The binder covered the surface around the Cys-Pro-Phe-Cys motif of mitochondrial glutaredoxin-2 from Pteriomorphia, where an exposed proline and phenylalanine lay among polar loops and charged helical residues.

Target sequence: MGLSSSRVPATLNHPQAKFVQQAVAQNCVVIFSKTTCPFCVQTKEIFRNLGIPYAAVELNNHPQGPEIQNYLADVTQARTVPRVFINGNCIGGASDTKTLHKSGQLLDLVGKCHNPQVEQVRS

Starting minibinder, 88 residues: MNLKRIIRKLIPFLNEGIRFTVDNVEEAGGKVDLEETLDYFDRIAYAEFVRLMRAAGGTITPAEDRIARRVIRRFRRRLRRRLRRIVA

Modelled complex:
């Protein structure tokens, strides 16, 4: 009974999976966001004030935004925005970002990025 | 410029802003600064009003500005009431 055949969800071949994977591979920091969310603005300001470039995907303005959000909820276990990725790894949402910022760990995580597509450096 | 049309578009934006704010505060266990949170809400609310007005091709008169700020203030008060129940 412990030999179940597969747990691979159909969503792993979903077009939104490829979109998200490409976004996080090509950018050190990716923020999945909605323009209606004040905590998304707060999160963006944290990175901006540190001089860290980020890519933002505004789900409420994206044609496939709801599908992307559903995929993110499945893989990160949280539906809220922002959903923040650094170096391809989800670090969580707004409160997780603020916690890492206050402890100084945010700069350490960004410093490990190997994404050559980000040409701007921290000032 | 039809301000009534712009306000009709702004209201759903404000309602979503309240929903997402409450969700984030709950996810944080209520551990947020209440006034800071409300200030961010006001900022995005007014920015969206400006965006909608400019997309419609107009400038913003002082009377239009006052009306928009009154609407935003009403939603800010509603958000404050919701948040006071859950902010630690």
């Amino acid at each position: 009974m412990g030999l179940s055949s597969s747990r691979v969800p159909a969503t792993l071949n979903h077009p939104q999976a490829k979109f998200v994977q490409q976004a996080v591979a090509q950018n050190c920091v990716v923020i999945f966001s909605k323009t209606t969310c004040p905590f998304c603005v707060q999160t963006k300001e944290i990175f901006r004030n540190l001089g860290i470039p980020y890519a933002a995907v505004e789900l409420n303005n994206h044609p496939q935004g709801p599908e992307i959000q559903n995929y993110l909820a499945d893989v990160t276990q949280a539906r809220t925005v922002p959903r923040v990725f650094i170096n391809g790894n989800c670090i969580g949402g707004a409160s997780d970002t603020k916690t890492l910022h206050k402890s100084g760990q945010l700069l350490d995580l960004v410093g490990k990025c190997h994404n050559p597509q980000v040409e701007q450096v921290r000032s | 410029m039809n301000l009534k049309r712009i306000i009709r578009k702004l209201i759903p934006f404000l309602n979503e802003g309240i929903r997402f704010t409450v969700d984030n505060v709950e996810e944080a266990g209520g551990k947020v600064d209440l006034e800071e949170t409300l200030d961010y809400f006001d900022r995005i609310a007014y920015a969206e009003f400006v965006r909608l007005m400019r997309a419609a091709g107009g400038t913003i008169t002082p009377a239009e500005d006052r009306i928009a700020r009154r609407v935003i203030r009403r939603f800010r008060r509603r958000l404050r009431r919701r948040l006071r129940r859950i902010v630690a």

All structures and effects on binding described here were computed, and none was measured in a laboratory. The starting design, which met the target mainly through helices 1 and 2, served as the first lead. Residues below belong to the binder unless marked as the target's.

Judged against the current lead, Glu16 to Arg, Phe20 to Lys and Ala28 to Tyr conferred greatly diminished predicted binding. This helix 1 mutant could not be placed reliably. Glu16 had rested on target Thr36 and Phe20 on target Lys34, Thr36 and Cys37, while Ala28 grazed target Ser95. New positive charges near the target lysine may have been unfavorable.

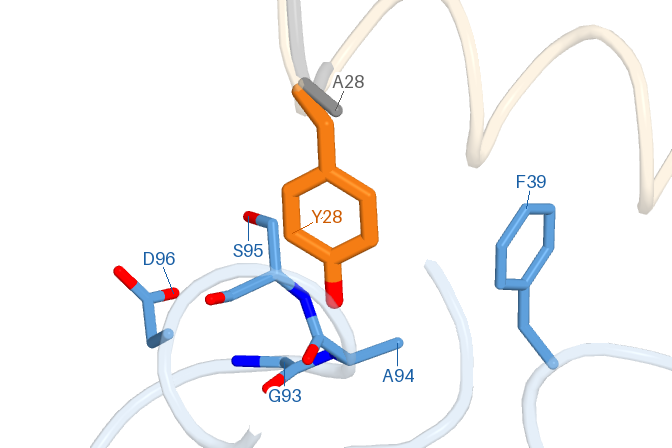
Ala28 to Tyr is overlaid on the earlier pose near target Phe39 and Ser95, with the old side chain gray, the new one orange and target residues blue. Here and below, any dashes link polar atoms that lie close in one sampled model; the text follows the consensus of the predictions, so the two can differ.

Glu16 to Ser with Ala28 to Leu probably impaired binding severely, according to the prediction. No dependable pose emerged. Serine may have been too short to cover target Thr36, or leucine too bulky beside target Ser95.

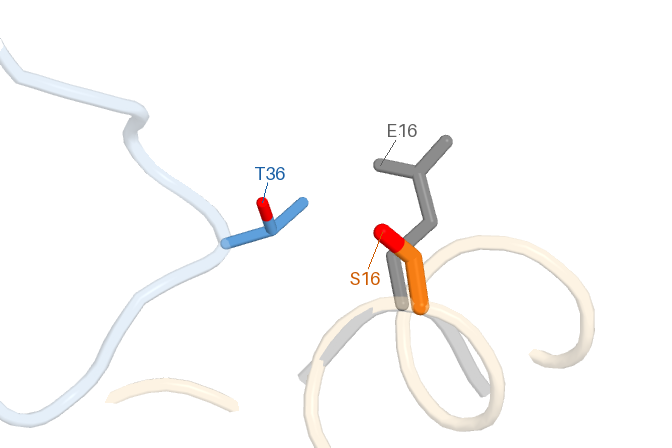
Glu16 to Ser is overlaid on the earlier pose beside target Thr36.

Glu16 to Gln and Phe41 to Val on the modelled target: probable impairment. Gln16 hydrogen-bonded to target Thr36, but Val41 in helix 2 lost the ring's contact with target Pro38. Packing elsewhere was both gained and lost. The new bond perhaps could not repay the loss of aromatic packing on the proline.

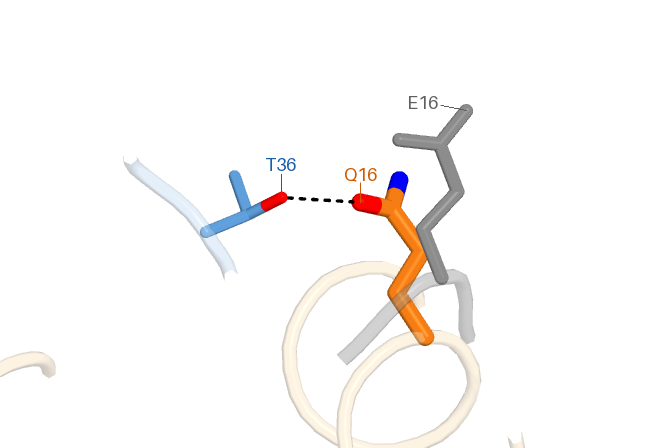
Glu16 to Gln is shown beside target Thr36.

My guess from the prediction was that Arg19 to Gln, Tyr40 to Arg and Glu64 to Asp weakened binding greatly. The mutant's placement was uncertain. Of the replaced residues, only Tyr40 had held the target steadily, lying across target Pro38, Val41, Gln42 and Glu45 and hydrogen-bonding to that glutamate. Its loss seemed the likeliest cause.

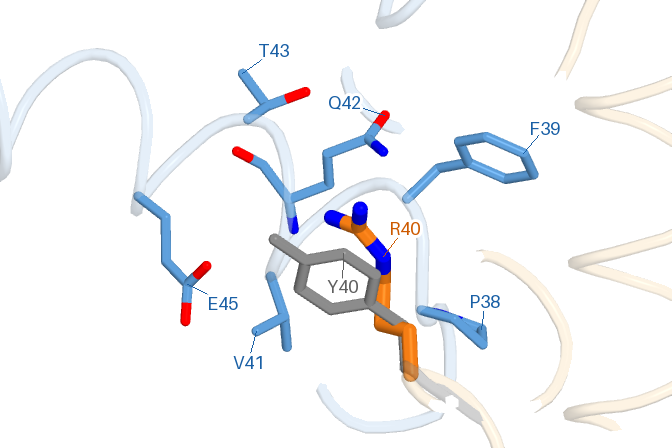
Tyr40 to Arg is overlaid on the earlier pose near target Pro38, Val41, Gln42 and Glu45.

Compared with the current lead, Thr37 to Ile, Tyr40 to Arg and Arg43 to Gly gave far weaker predicted binding, with no trustworthy pose. Thr37 had touched target Phe39, and Arg43 had formed a salt bridge with target Glu45. Beyond the loss of that bridge and the tyrosine ring, glycine may have loosened helix 2.

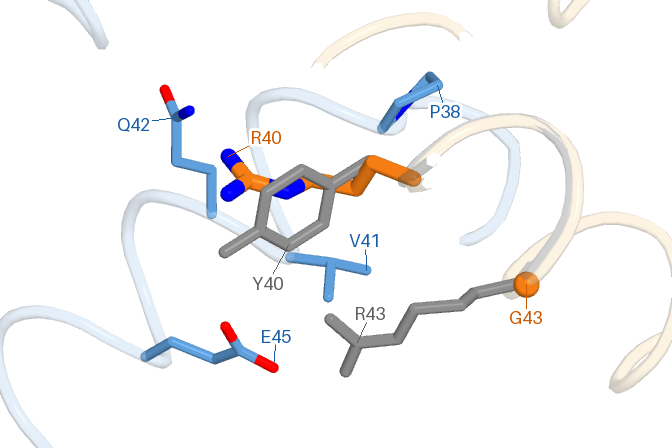
Tyr40 to Arg and Arg43 to Gly are overlaid on the earlier pose near target Val41 and Glu45.

Phe41 to Thr with Ile44 to Glu was predicted to impair binding heavily, and no settled complex resulted. Both original residues had met target Pro38, with Ile44 also reaching target Thr36, Cys37 and Val41. Polar replacements presumably suited this patch poorly, since burying them costs their hydration.

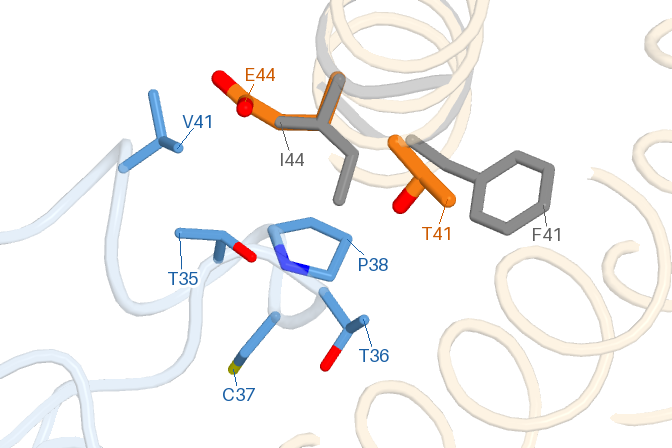
Ile44 to Glu and Phe41 to Thr are overlaid on the earlier pose around target Cys37, Pro38 and Val41.

Phe13 to Ala and Arg43 to Ser on the target: probable impairment, as computed. Phe13 had covered target Thr35 and Thr36, whereas alanine only brushed the latter, and Ser43 lost the salt bridge to target Glu45. The hydrogen bond from Glu36 to target Gln42 also disappeared. Either shortened side chain could have contributed.

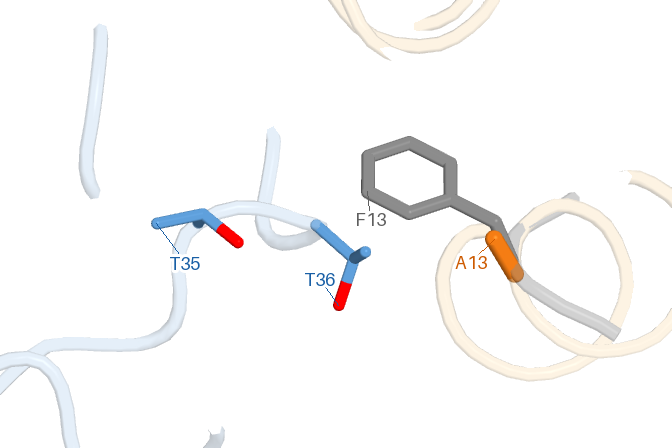
Phe13 to Ala is shown beside target Thr35 and Thr36.

My reading was that Phe13 to Tyr, Glu16 to Gln and Arg43 to His weakened predicted binding sharply. Mostly neutral histidine would be a poor partner for target Glu45, and the other changes may have disturbed packing around target Thr36. Without a reliable pose, the size of the drop went unexplained.

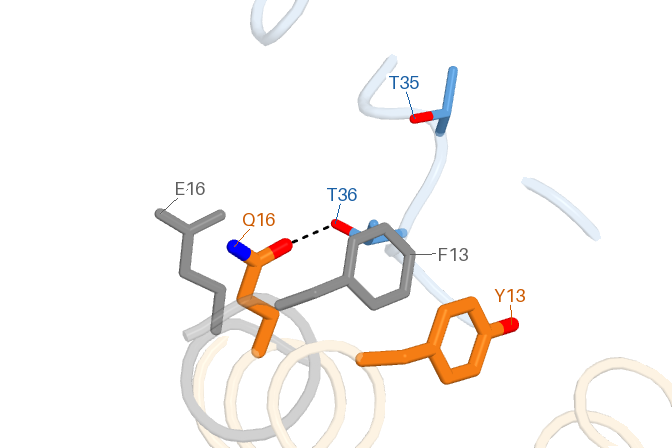
Phe13 to Tyr and Glu16 to Gln are shown with target Thr35 and Thr36.

Judged against the current lead, Glu27 to Leu, Glu36 to Trp and Phe41 to Leu conferred much poorer predicted binding and left the pose unresolved. Glu27 had bonded to target Thr80 and Arg83, and Glu36 to target Gln42 and Lys98. Hydrophobic replacements could not supply the salt bridges, and Leu41 may have fitted target Pro38 less well.

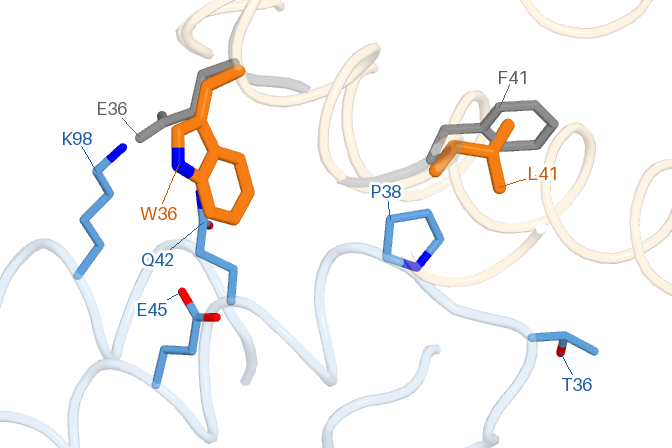
Glu36 to Trp and Phe41 to Leu are overlaid on the earlier pose near target Pro38, Gln42 and Lys98.

Gly17 to Tyr, Asp23 to Glu and Ile44 to Val probably impaired binding greatly, going by the prediction. Tyr17 reached target Pro38, Val44 kept only that proline, and position 23 still skimmed target Thr80. The binder shifted, with Phe13 and Glu16 leaving target Thr36, perhaps because a large ring had replaced glycine in a tight space.

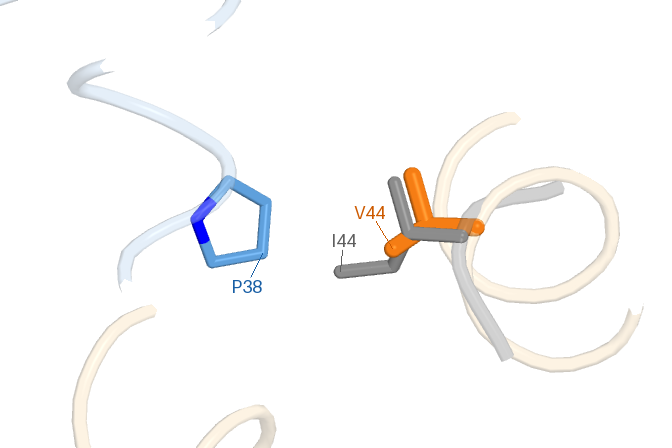
Ile44 to Val is shown at target Pro38, with the old binder laid onto the new pose.

Phe20 to Trp, Glu64 to Asp and Phe75 to Tyr on the target: a large predicted improvement. Trp20 kept target Lys34 and Cys37, gave up target Thr36 and reached target Thr80 and Val81. Arg43 also no longer sat near the like-charged target Arg48. The helix 3 changes, at 64 and 75, made no steady contact, so the broader ring was the likeliest explanation, though it was not tested alone. This mutant became the current lead, with all three changes.

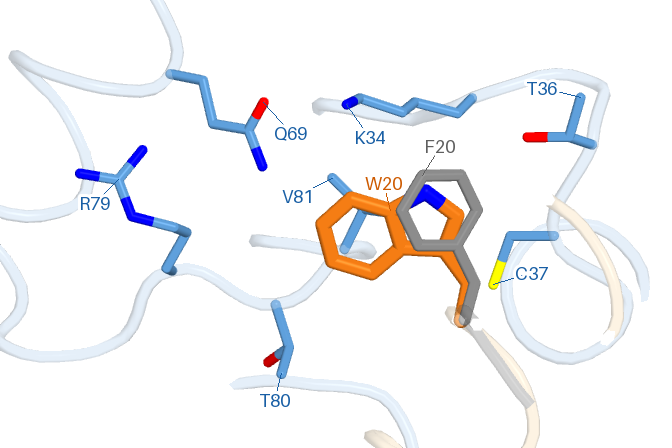
Phe20 to Trp is shown among target Lys34, Cys37, Thr80 and Val81.

My guess from the modelling was that Asp23 to Thr, Val25 to Pro and Ala28 to Asp weakened binding drastically. No convincing placement was found. Val25 had leaned on target Phe39, while the other two hardly met the target. Proline, lacking a backbone NH, may have distorted helix 1.

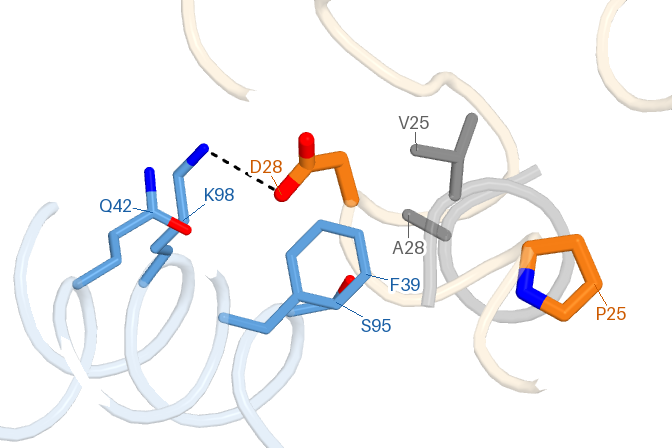
Ala28 to Asp and Val25 to Pro are shown near target Phe39 and Ser95.

Relative to the current lead, Thr21 to Ile, Asp23 to His and Tyr40 to Ile greatly diminished predicted binding, and the pose was indeterminate. Thr21 and Asp23 had made only glancing contact. Isoleucine could not reproduce the hydrogen bond from Tyr40 to target Glu45, a plausible contributor.

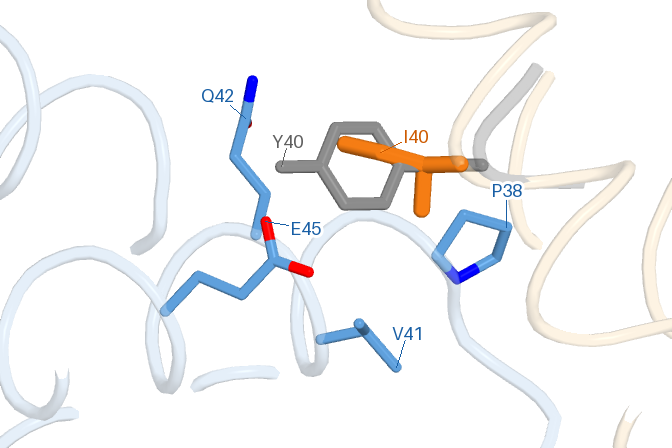
Tyr40 to Ile is shown near target Val41, Gln42 and Glu45.

Glu27 to Asp, Ala28 to Tyr and Arg43 to Ala were expected to impair binding severely. Tyr28 settled against target Phe39, Ala94 and Ser95 and hydrogen-bonded to the target Ala94 backbone. However, the shorter Asp27 lost the bonds to target Thr80 and Arg83, Ala43 lost target Glu45, and Phe41 left target Pro38. These losses apparently outweighed the added packing.

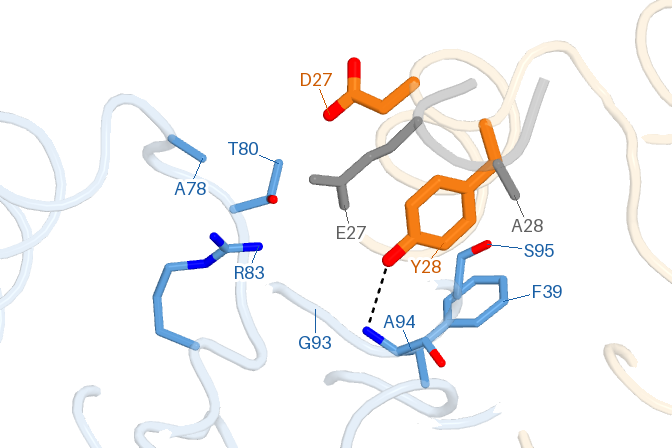
Ala28 to Tyr and Glu27 to Asp are shown with target Phe39, Thr80, Arg83 and Ala94.

Gly17 to Ser and Trp20 to His on the modelled target: probable improvement. Where glycine had scarcely made contact, Ser17 hydrogen-bonded to the backbone of target Thr36. His20 gave up target Thr80 and Val81 but lay against target Lys34, Thr36 and Cys37, also hydrogen-bonding to that threonine. Polar pairing seemed to suit this loop, although the two contributions could not be separated. Both changes were carried into the current lead.

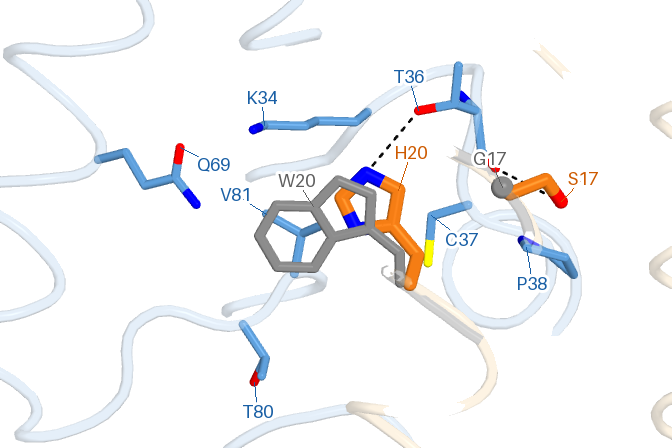
Trp20 to His and Gly17 to Ser are shown beside target Lys34, Thr36 and Cys37.

My reading was that Glu36 to Leu, Tyr40 to Glu and Arg43 to Met weakened computed binding greatly. The salt bridges to target Lys98 and Glu45 vanished, Glu40 touched only target Gln42, and Phe41 slipped off target Pro38. An acid at position 40 may also have been repelled by target Glu45.

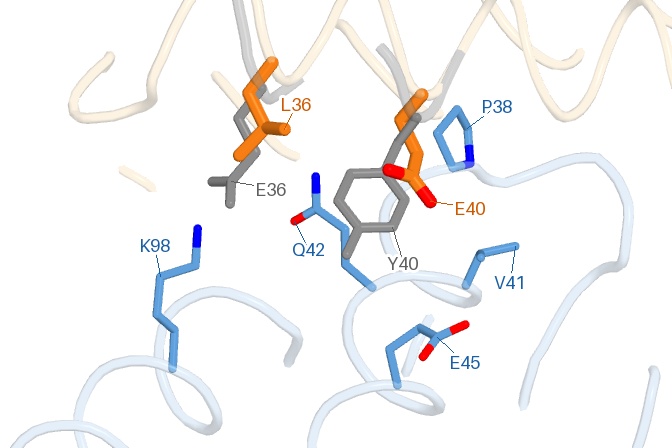
Tyr40 to Glu and Glu36 to Leu are shown with target Gln42, Glu45 and Lys98.

Judged against the current lead, Glu16 to Pro, Glu27 to Met and Tyr40 to Ile conferred far weaker predicted binding. All three still touched the target, but their hydrogen bonds to target Thr36, Thr80 and Glu45 were gone, as was the salt bridge to target Arg83. Val32 and Ile44 lost packing too. Nonpolar contact seemed a poor substitute, and proline may have strained helix 1.

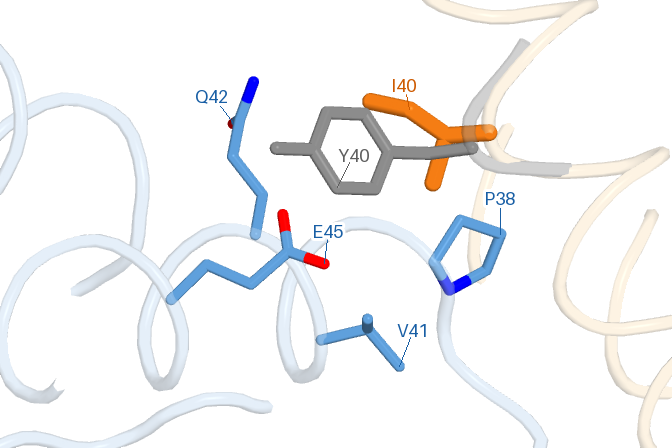
Tyr40 to Ile is shown with target Pro38, Gln42 and Glu45.

Glu16 to Asp, Ser17 to Thr and Asn24 to Trp probably impaired binding heavily, by the prediction, which gave no credible pose. Asn24 had nestled against target Phe39 while hydrogen-bonding to the target Val81 backbone, a fit that bulky tryptophan was unlikely to match. The subtler changes may have upset the bonds to target Thr36.

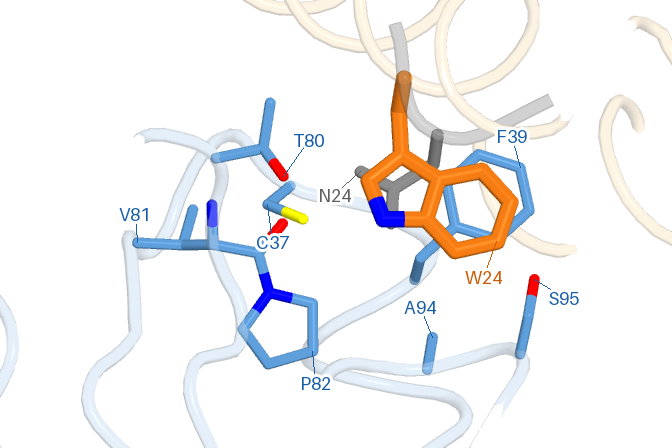
Asn24 to Trp is shown among target Phe39, Thr80, Val81 and Pro82.

The best design overall carried Gly17 to Ser, Phe20 to His, Glu64 to Asp and Phe75 to Tyr. It had a confidently modelled interface and was predicted to bind far better than the start.

Final sequence: MNLKRIIRKLIPFLNESIRHTVDNVEEAGGKVDLEETLDYFDRIAYAEFVRLMRAAGGTITPADDRIARRVIRRYRRRLRRRLRRIVA

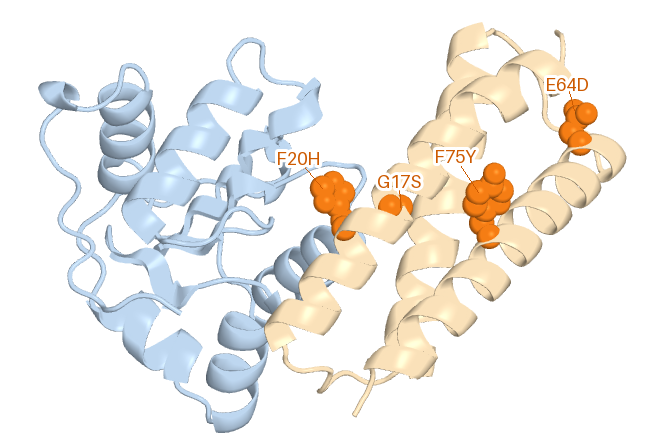
The final complex is shown with the target pale blue, the binder pale orange and the side chains that differ from the start as orange spheres.

The predictions favored a snug, largely hydrophobic center, with Phe41 and Ile44 on target Pro38, and Thr21, Val25, Val32 and Thr37 around target Phe39. Along the loop bearing target Thr36, they favored Phe13, Glu16, a small hydrogen-bonding serine at 17 and an aromatic ring at 20, best as histidine alongside that serine. The preferred polar anchors were Asn24 for the target Val81 backbone, Glu27 for target Thr80 and Arg83, Glu36 for target Gln42 and Lys98, and Tyr40 with Arg43 for target Glu45.

They disfavored mutants that removed those salt bridges, replaced Tyr40, put smaller or polar side chains at 41 and 44, added large ones at 17, 24 or 28, or placed proline in helix 1. Because every mutant combined changes, these preferences for individual positions remained inferences.